Biochemist: This site on MutT, an Actinomycetes protein, mixes greasy leucines and a tryptophan with arginines and carboxylates. How does a 64-residue minibinder cover the nonpolar parts while accommodating the charges?

The target sequence: MSSMIATDRRGNHLVSLETASPEELNAAAAHTRCPLALVVLVDGATGDVLFGLNTWRREYELPGGIVERGESFVEAARRELEEETGIRIDTLDLLGYARFTLTDPNRSELGAVYFAKVVNEHATASDEMLQFVWRRPLSESNFTISILDDAIAEWAARSGEATS

The starting binder: MKSLEQLIKEQIEFLTQLVKEALAAGDIPQAKQNLASLIKFLRRVENGEAEAFINKLPEKNEHR

Structure prediction before any mutation:
């Protein structure tokens, strides 16, 4: 039994990935803060996932970010996707959530994971994400990729393929 | 702990490297985009706006 899925260079752990309905996410979020919403976009023709280069963390990451005050999880996912990539998708589906154990300070948090299968979408640079790649999660690369986001993307692509 | 000056220097170096890499790959559209991003950041430094921009970034770092 694995008690964690991945660990990044800062010591943050991806503990689990769980499929969930919106109601199940809300129930989990009542017990553990869920400040993060992430989006896994899968190219329907190739199965590749969109990653964007965060210019401050200097690594490729899933689109996403912090849920703002008064914002629902899906609203945050849609807003962050558009802000970071220019891609507008009205029909993001909740796949589930990630559970993290984070450092500085040591704490547990959740991240909502949204999914969509797309065709011929083109990402556009933003202040936050300057370069983009469509690639198979966990494949070898000559650039730095968030270890945690890569694991989330692989799970989401596999899980989303099974349900679509 | 890094000073504001150090953070600005590191960001300029990073964006400059992205311009160089795009040029080396022959990807002119990407190179132009990267250069525009570098110029935009330099304007924030010139206008005294870099600290405000940088201070907004830690919130995302806290959660990933």
């Amino acid at each position: 039994m694995s008690s964690m899925i991945a660990t990044d260079r800062r010591g943050n752990h991806l503990v689990s990935l769980e499929t969930a309905s919106p109601e199940e996410l809300n129930a989990a979020a009542a017990h553990t803060r869920c400040p993060l919403a992430l989006v896994v976009l899968v190219d329907g023709a190739t199965g590749d996932v969109l990653f964007g280069l965060n210019t401050w963390r200097r690594e490729y990451e899933l689109p996403g970010g912090i849920v703002e005050r008064g914002e629902s999880f899906v609203e945050a996912a849609r807003r962050e996707l558009e802000e970071e990539t220019g891609i507008r998708i009205d029909t993001l589906d909740l796949l589930g959530y990630a559970r993290f154990t984070l450092t500085d300070p040591n704490r547990s948090e959740l991240g909502a994971v949204y999914f969509a299968k797309v065709v011929n979408e083109h990402a556009t640079a933003s202040d936050e994400m300057l370069q983009f790649v469509w690639r198979r999660p966990l494949s070898e690369s000559n650039f730095t990729i968030s270890i945690l986001d890569d694991a989330i993307a692989e799970w989401a692509a596999r899980s989303g393929e099974a349900t679509s | 702990m890094k000073s504001l000056e150090q953070l600005i220097k590191e960001q300029i170096e990073f964006l400059t490297q992205l311009v160089k890499e795009a040029l080396a790959a022959g990807d002119i559209p990407q190179a132009k985009q990267n250069l525009a991003s570098l110029i935009k950041f330099l304007r924030r430094v010139e206008n005294g706006e870099a600290e405000a921009f940088i201070n907004k970034l830690p919130e995302k770092n806290e959660h990933r």

Structural biologist: Every structure and change in binding here is a prediction, not a measurement. Each candidate carries mutations to the best binder so far, the template, and replaces it only if predicted to bind better.

Biochemist: The first candidate combines F14G, L15R and L57F. In helix 1, F14 rests against target L53, T55 and R58, and L15 against T55; in helix 3, L57 meets target W56. What is the expected outcome?

Structural biologist: Probably diminished binding, so the template stays. G14 only grazes target R58, R15 moves to target L130, and F57 touches target W56 and E128. Losing the ring at 14 is a plausible cause, though the mutations aren't separated.

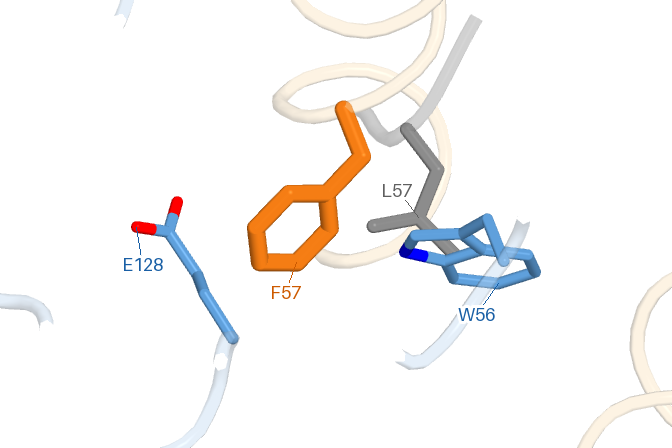
Binder L57F beside target W56 and E128, with the old side chain gray, the new one orange and target residues blue. Here and below, any dashes link polar atoms that lie close in one sampled model; the discussion ignores those that don't recur across predictions.

Biochemist: Binder N61, in helix 3, lies against target R57. Summarise the consequence of N61L.

Structural biologist: Unaltered binding is predicted, and we keep asparagine. Leucine touches both W56 and R57 on the target, but the added nonpolar contact apparently brings no net benefit.

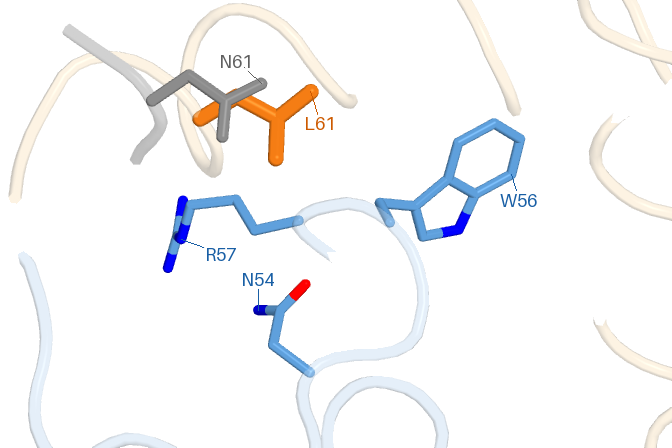
Binder N61L with target N54, W56 and R57.

Biochemist: Q11, in helix 1, touches target W56 and hydrogen-bonds to target R58. Is binding lost with Q11W?

Structural biologist: No, the prediction is a gain, and this becomes the template. W11 trades those contacts for target T55, while binder F14, L18 and Q33 pick up target L130 and binder N34 and S37 release it. The benefit may come from that rearrangement more than from the indole itself.

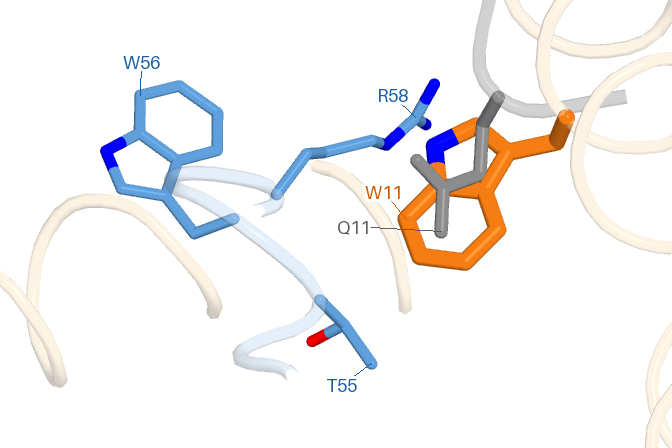
Binder Q11W with target T55, W56 and R58.

Biochemist: Binder P58, in helix 3, sits against target W56. Is P58K an upgrade?

Structural biologist: Yes, a predicted upgrade, and it carries forward. Lysine still touches W56; binder L57 shifts from there to target E128, and binder K60 gains a salt bridge to target E83. Proline lacks a backbone amide hydrogen, so replacing it may let the helix settle better.

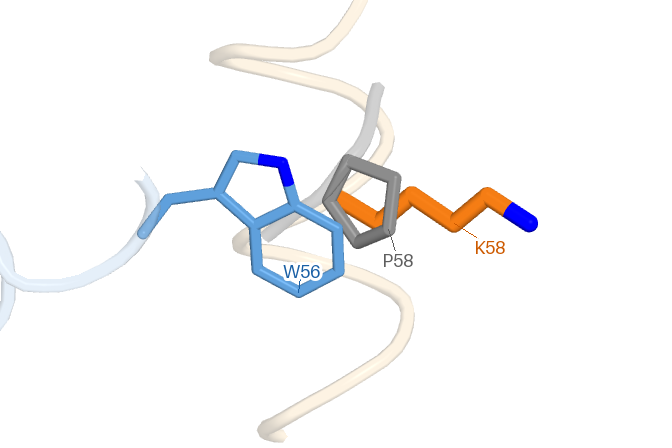
Binder P58K beside target W56.

Biochemist: Now F14Q, K60S and R64Q together. F14 touches target L53, R58 and L130. K60, in helix 3, pairs with target E83 and E128, and the terminal R64 with target E61 and D149. Does the candidate bind better or worse than the template?

Structural biologist: Far worse, by prediction, so it is dropped. Q14 hydrogen-bonds to target R58 but leaves both leucines, while S60 and Q64 hardly reach the target. Losing nonpolar contact and salt bridges together probably explains the size of the fall, but I can't apportion it.

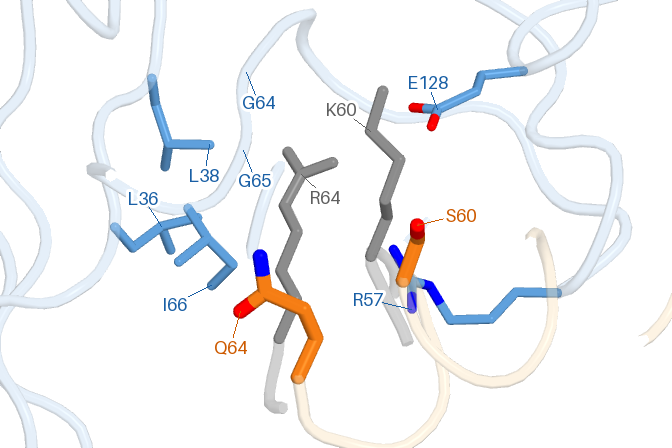
Binder R64Q and K60S with target residues including L36, R57 and E128.

Biochemist: Take E10D, F14Y and F53R. E10, in helix 1, skims target R58; F14 has the contacts just described; F53, in helix 3, leans on target D127. Is this candidate worse than the template?

Structural biologist: Yes, it is predicted to be worse. D10 remains peripheral, and R53 bonds to the target's D127 backbone and pairs with its E128. Y14 touches target T55 and R58 but neither leucine, suggesting that a hydroxyl suits that patch poorly, though the other mutations could contribute.

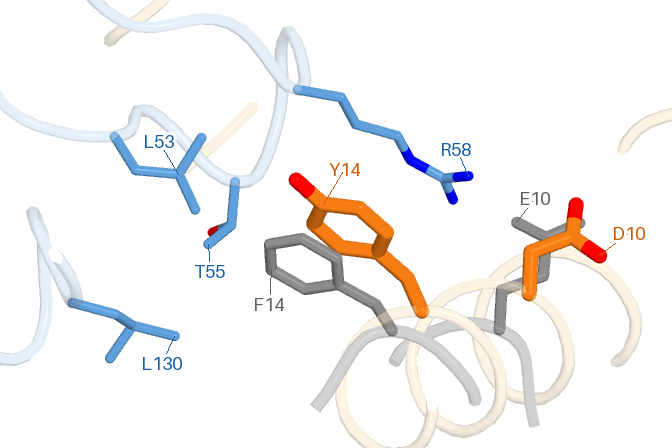
Binder F14Y and E10D with target L53, T55, R58 and L130.

Biochemist: S37, in helix 2, just brushes target L130, and E59, in helix 3, has no lasting contact. What should we expect from S37K with E59Y?

Structural biologist: Probably diminished binding. K37 touches L130 and pairs with target D127, but binder K40 loses its own bridge to D127, and Y59 finds no steady partner. One salt bridge replaces another, so the contacts don't clearly explain the decline.

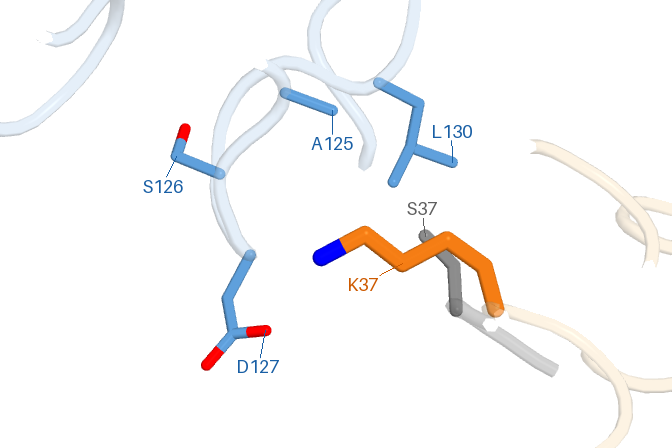
Binder S37K with target A125, S126, D127 and L130.

Biochemist: F14 still covers target L53, R58 and L130, while N61 now hydrogen-bonds to target N54 and R57 and touches W56. How would you sum up F14E with N61Q?

Structural biologist: Reduced binding is predicted. Q61 keeps those partners and adds a backbone hydrogen bond to target R10. E14 forms a salt bridge with target R58 but abandons the leucines, which seems the likelier cost.

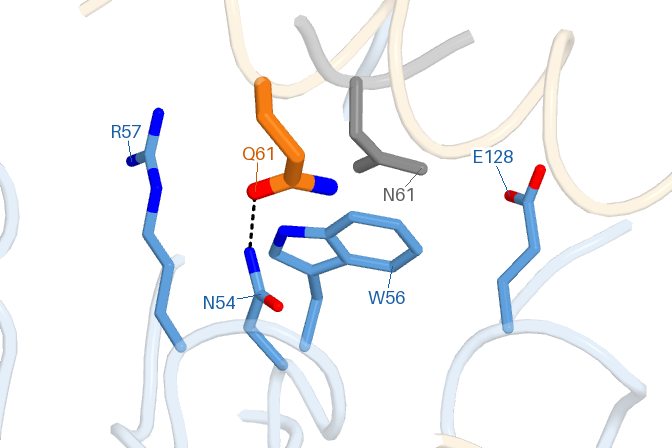
Binder N61Q with target N54, W56, R57 and E128.

Biochemist: H63, in the binder's tail loop, hydrogen-bonds through its backbone to target R107. Is binding lost with H63G?

Structural biologist: No, it's predicted to be preserved, and the template stands. Glycine makes only glancing contact with target R107 and E109, so the histidine seems to contribute little here.

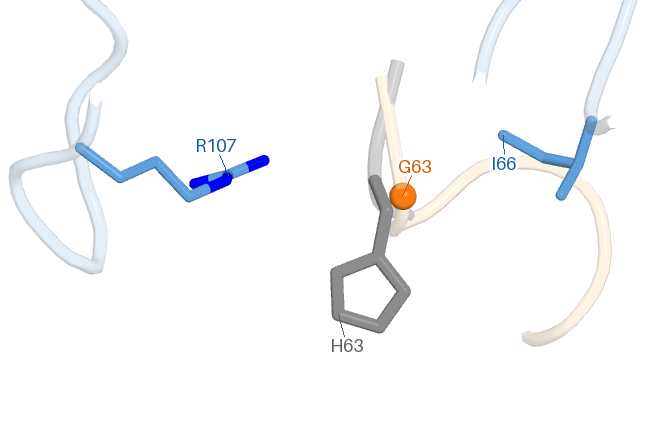
Binder H63G with target I66 and R107.

Biochemist: F14D alone replaces the ring lying against target L53, R58 and L130. Is that an upgrade?

Structural biologist: No, a predicted downgrade. Aspartate pairs with R58, but both leucine contacts go, and binder L18 also loses target L130. This isolates position 14 and suggests that a salt bridge can't repay the lost hydrophobic cover. Aspartate is also a poor helix former.

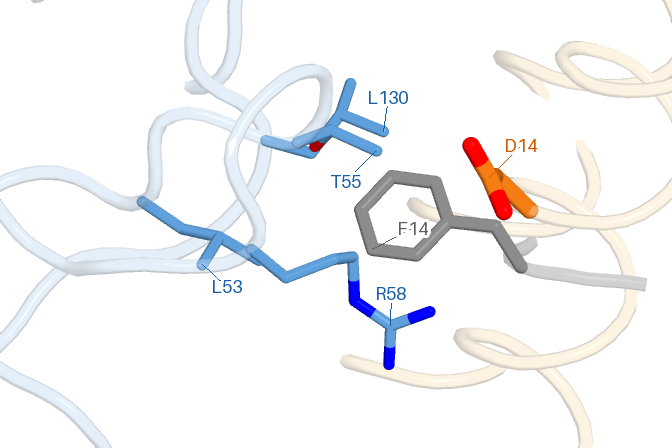
Binder F14D with target L53, T55, R58 and L130.

Biochemist: R44, in helix 2, forms a salt bridge with target D127, and binder L57 touches target E128. Tell me whether R44S with L57F leaves binding better or worse.

Structural biologist: Worse, as modelled. S44 loses hold of the target, although F57 spreads over target W56, D127 and E128. The missing bridge is a reasonable suspect, but both candidates containing L57F fall behind, so I can't clear the phenylalanine.

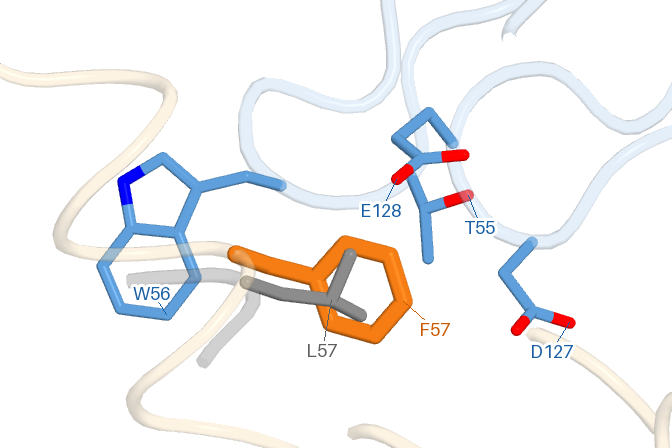
Binder L57F with target T55, W56, D127 and E128.

Biochemist: Back to binder H63 and its backbone bond to target R107. Is H63S worse than the template?

Structural biologist: No, it is computed to be equivalent, so histidine stays. Serine hydrogen-bonds to target E109, and the backbone of binder E62 takes up R107. The tail seems able to exchange one polar contact for another.

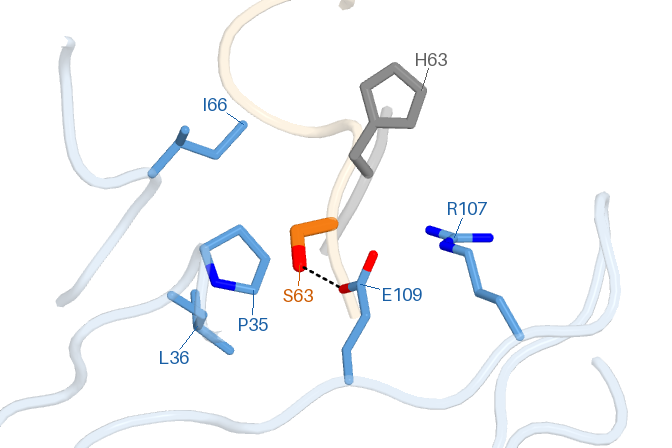
Binder H63S with target P35, L36, I66, R107 and E109.

Biochemist: Consider L18M, K58Y and E59Y. L18, in helix 1, touches target L53 and L130, K58 lies on target W56, and E59 has no stable partner. What is the expected outcome?

Structural biologist: Probably improved binding, and all three enter the template. M18 touches target L130, as binder L15 and N34 now do too. Y58 lies on W56, and Y59 only grazes target I66. Flexible methionine may help its neighbours close around L130, and an aromatic ring may suit the tryptophan, but this candidate can't separate those effects.

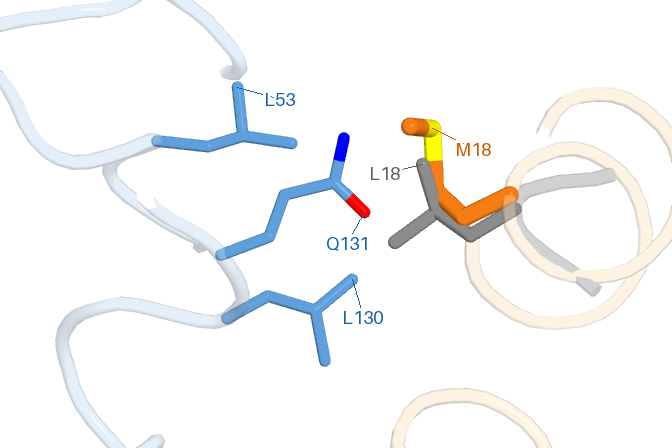
Binder L18M with target L53, L130 and Q131.

Biochemist: M18L alone turns that methionine on target L130 back into leucine. Summarise the consequence.

Structural biologist: Reduced binding is predicted, so methionine stays. Leucine reaches target L53 and L130, yet binder L15 and N34 lose L130 and binder F14 loses target T55. Methionine itself therefore appears to help, perhaps because an unbranched chain lets the surrounding side chains fit.

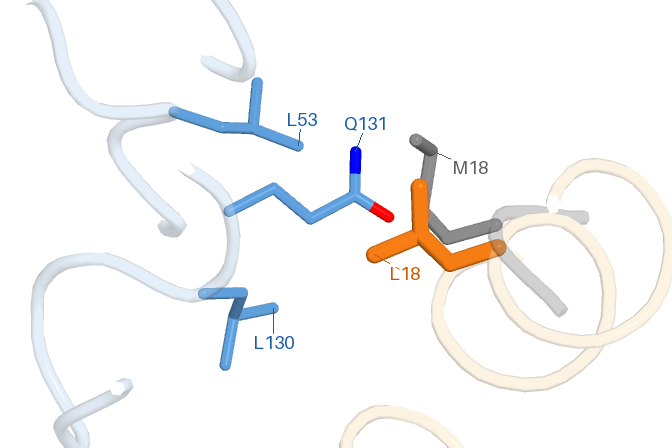
Binder M18L with target L53, L130 and Q131.

Biochemist: Binder S37 still scarcely reaches target L130. Is binding lost with S37K by itself?

Structural biologist: No, the prediction is that it's preserved, and we keep serine. K37 touches target A125 and L130, and again takes target D127 from binder K40. The lysines seem to compete for one carboxylate, which would explain why neither S37K candidate gains.

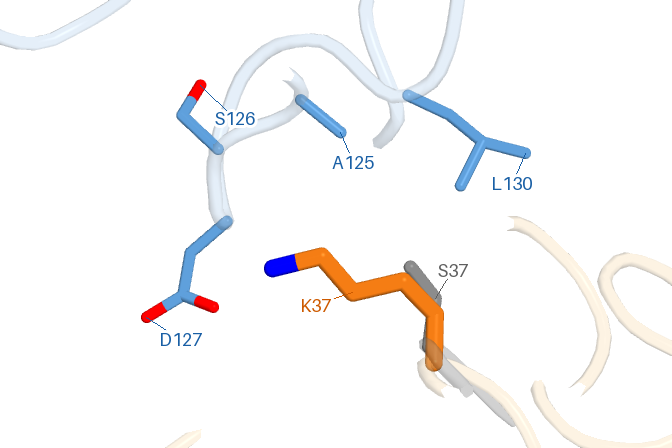
Binder S37K near target A125, S126, D127 and L130.

Biochemist: Binder H63 now rests on target P35 and I66 and hydrogen-bonds to target E109. Is H63R an upgrade?

Structural biologist: No, more of a sidegrade in the predictions, so it isn't adopted. Arginine keeps I66, loses the other two and approaches the positive charge of target R33. That looks unfavorable, but as with glycine and serine, the position seems forgiving.

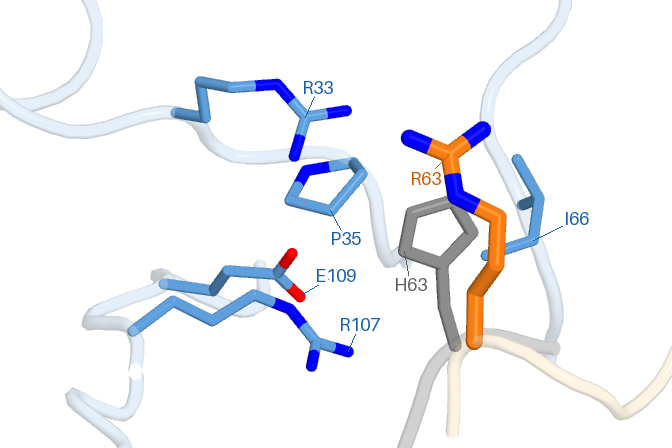
Binder H63R with target R33, P35, I66, R107 and E109.

Biochemist: Binder W11 touches target T55, and binder Y58 touches target W56. Does W11Q with Y58F leave binding better or worse than the template's?

Structural biologist: Better, by prediction, and both are kept. Q11 regains its hydrogen bond to target R58. F58 stays on W56, joined by binder L57, and binder R64 reaches target F100. Removing the hydroxyl may improve the fit around W56. Tryptophan was favored at 11 earlier, so either that preference depends on its surroundings or F58 outweighs its loss.

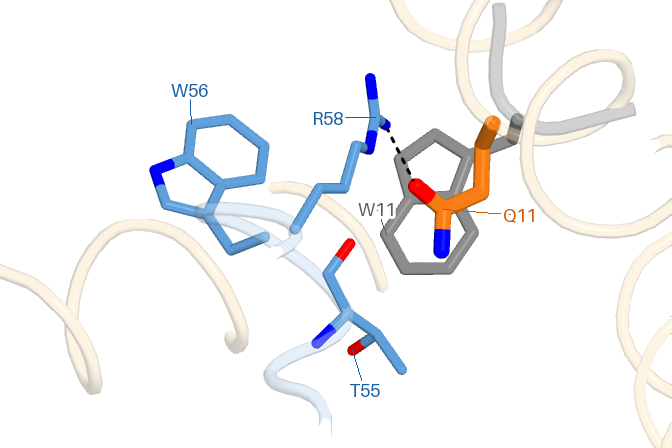
Binder W11Q with target T55, W56 and R58.

Biochemist: Which design is best overall?

Structural biologist: That last candidate. Its net mutations are L18M, P58F and E59Y, and it is predicted to bind far better than the start, with a confidently modelled interface.

Its sequence: MKSLEQLIKEQIEFLTQMVKEALAAGDIPQAKQNLASLIKFLRRVENGEAEAFINKLFYKNEHR

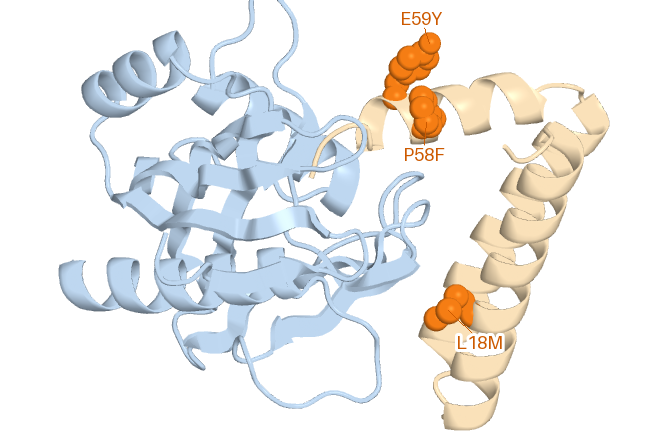
The whole final complex, with the target pale blue, the binder pale orange and side chains that differ from the start as orange spheres.

Biochemist: So what does this target want from a binder?

Structural biologist: The predictions favor hydrophobic cover in two places. Target L53 and L130 take phenylalanine at binder position 14 and methionine at 18, supported by L15. Target W56 takes binder I54, L57 and F58, although the ring at 58 is never tested alone.

Around those patches, they favor positive side chains facing the target's acids: binder K40 and R44 at target D127, binder K60 at target E80, E83 and E128, and binder R64 at target D149. That evidence comes from contacts and combined mutations, so individual contributions are uncertain. Binder position 63 tolerates very different residues, and 61 accepts leucine.

The predictions argue against small, polar or acidic residues at 14, proline at 58, and stripping away the basic side chains. Nor do they reward an extra lysine that merely takes over its neighbour's salt bridge.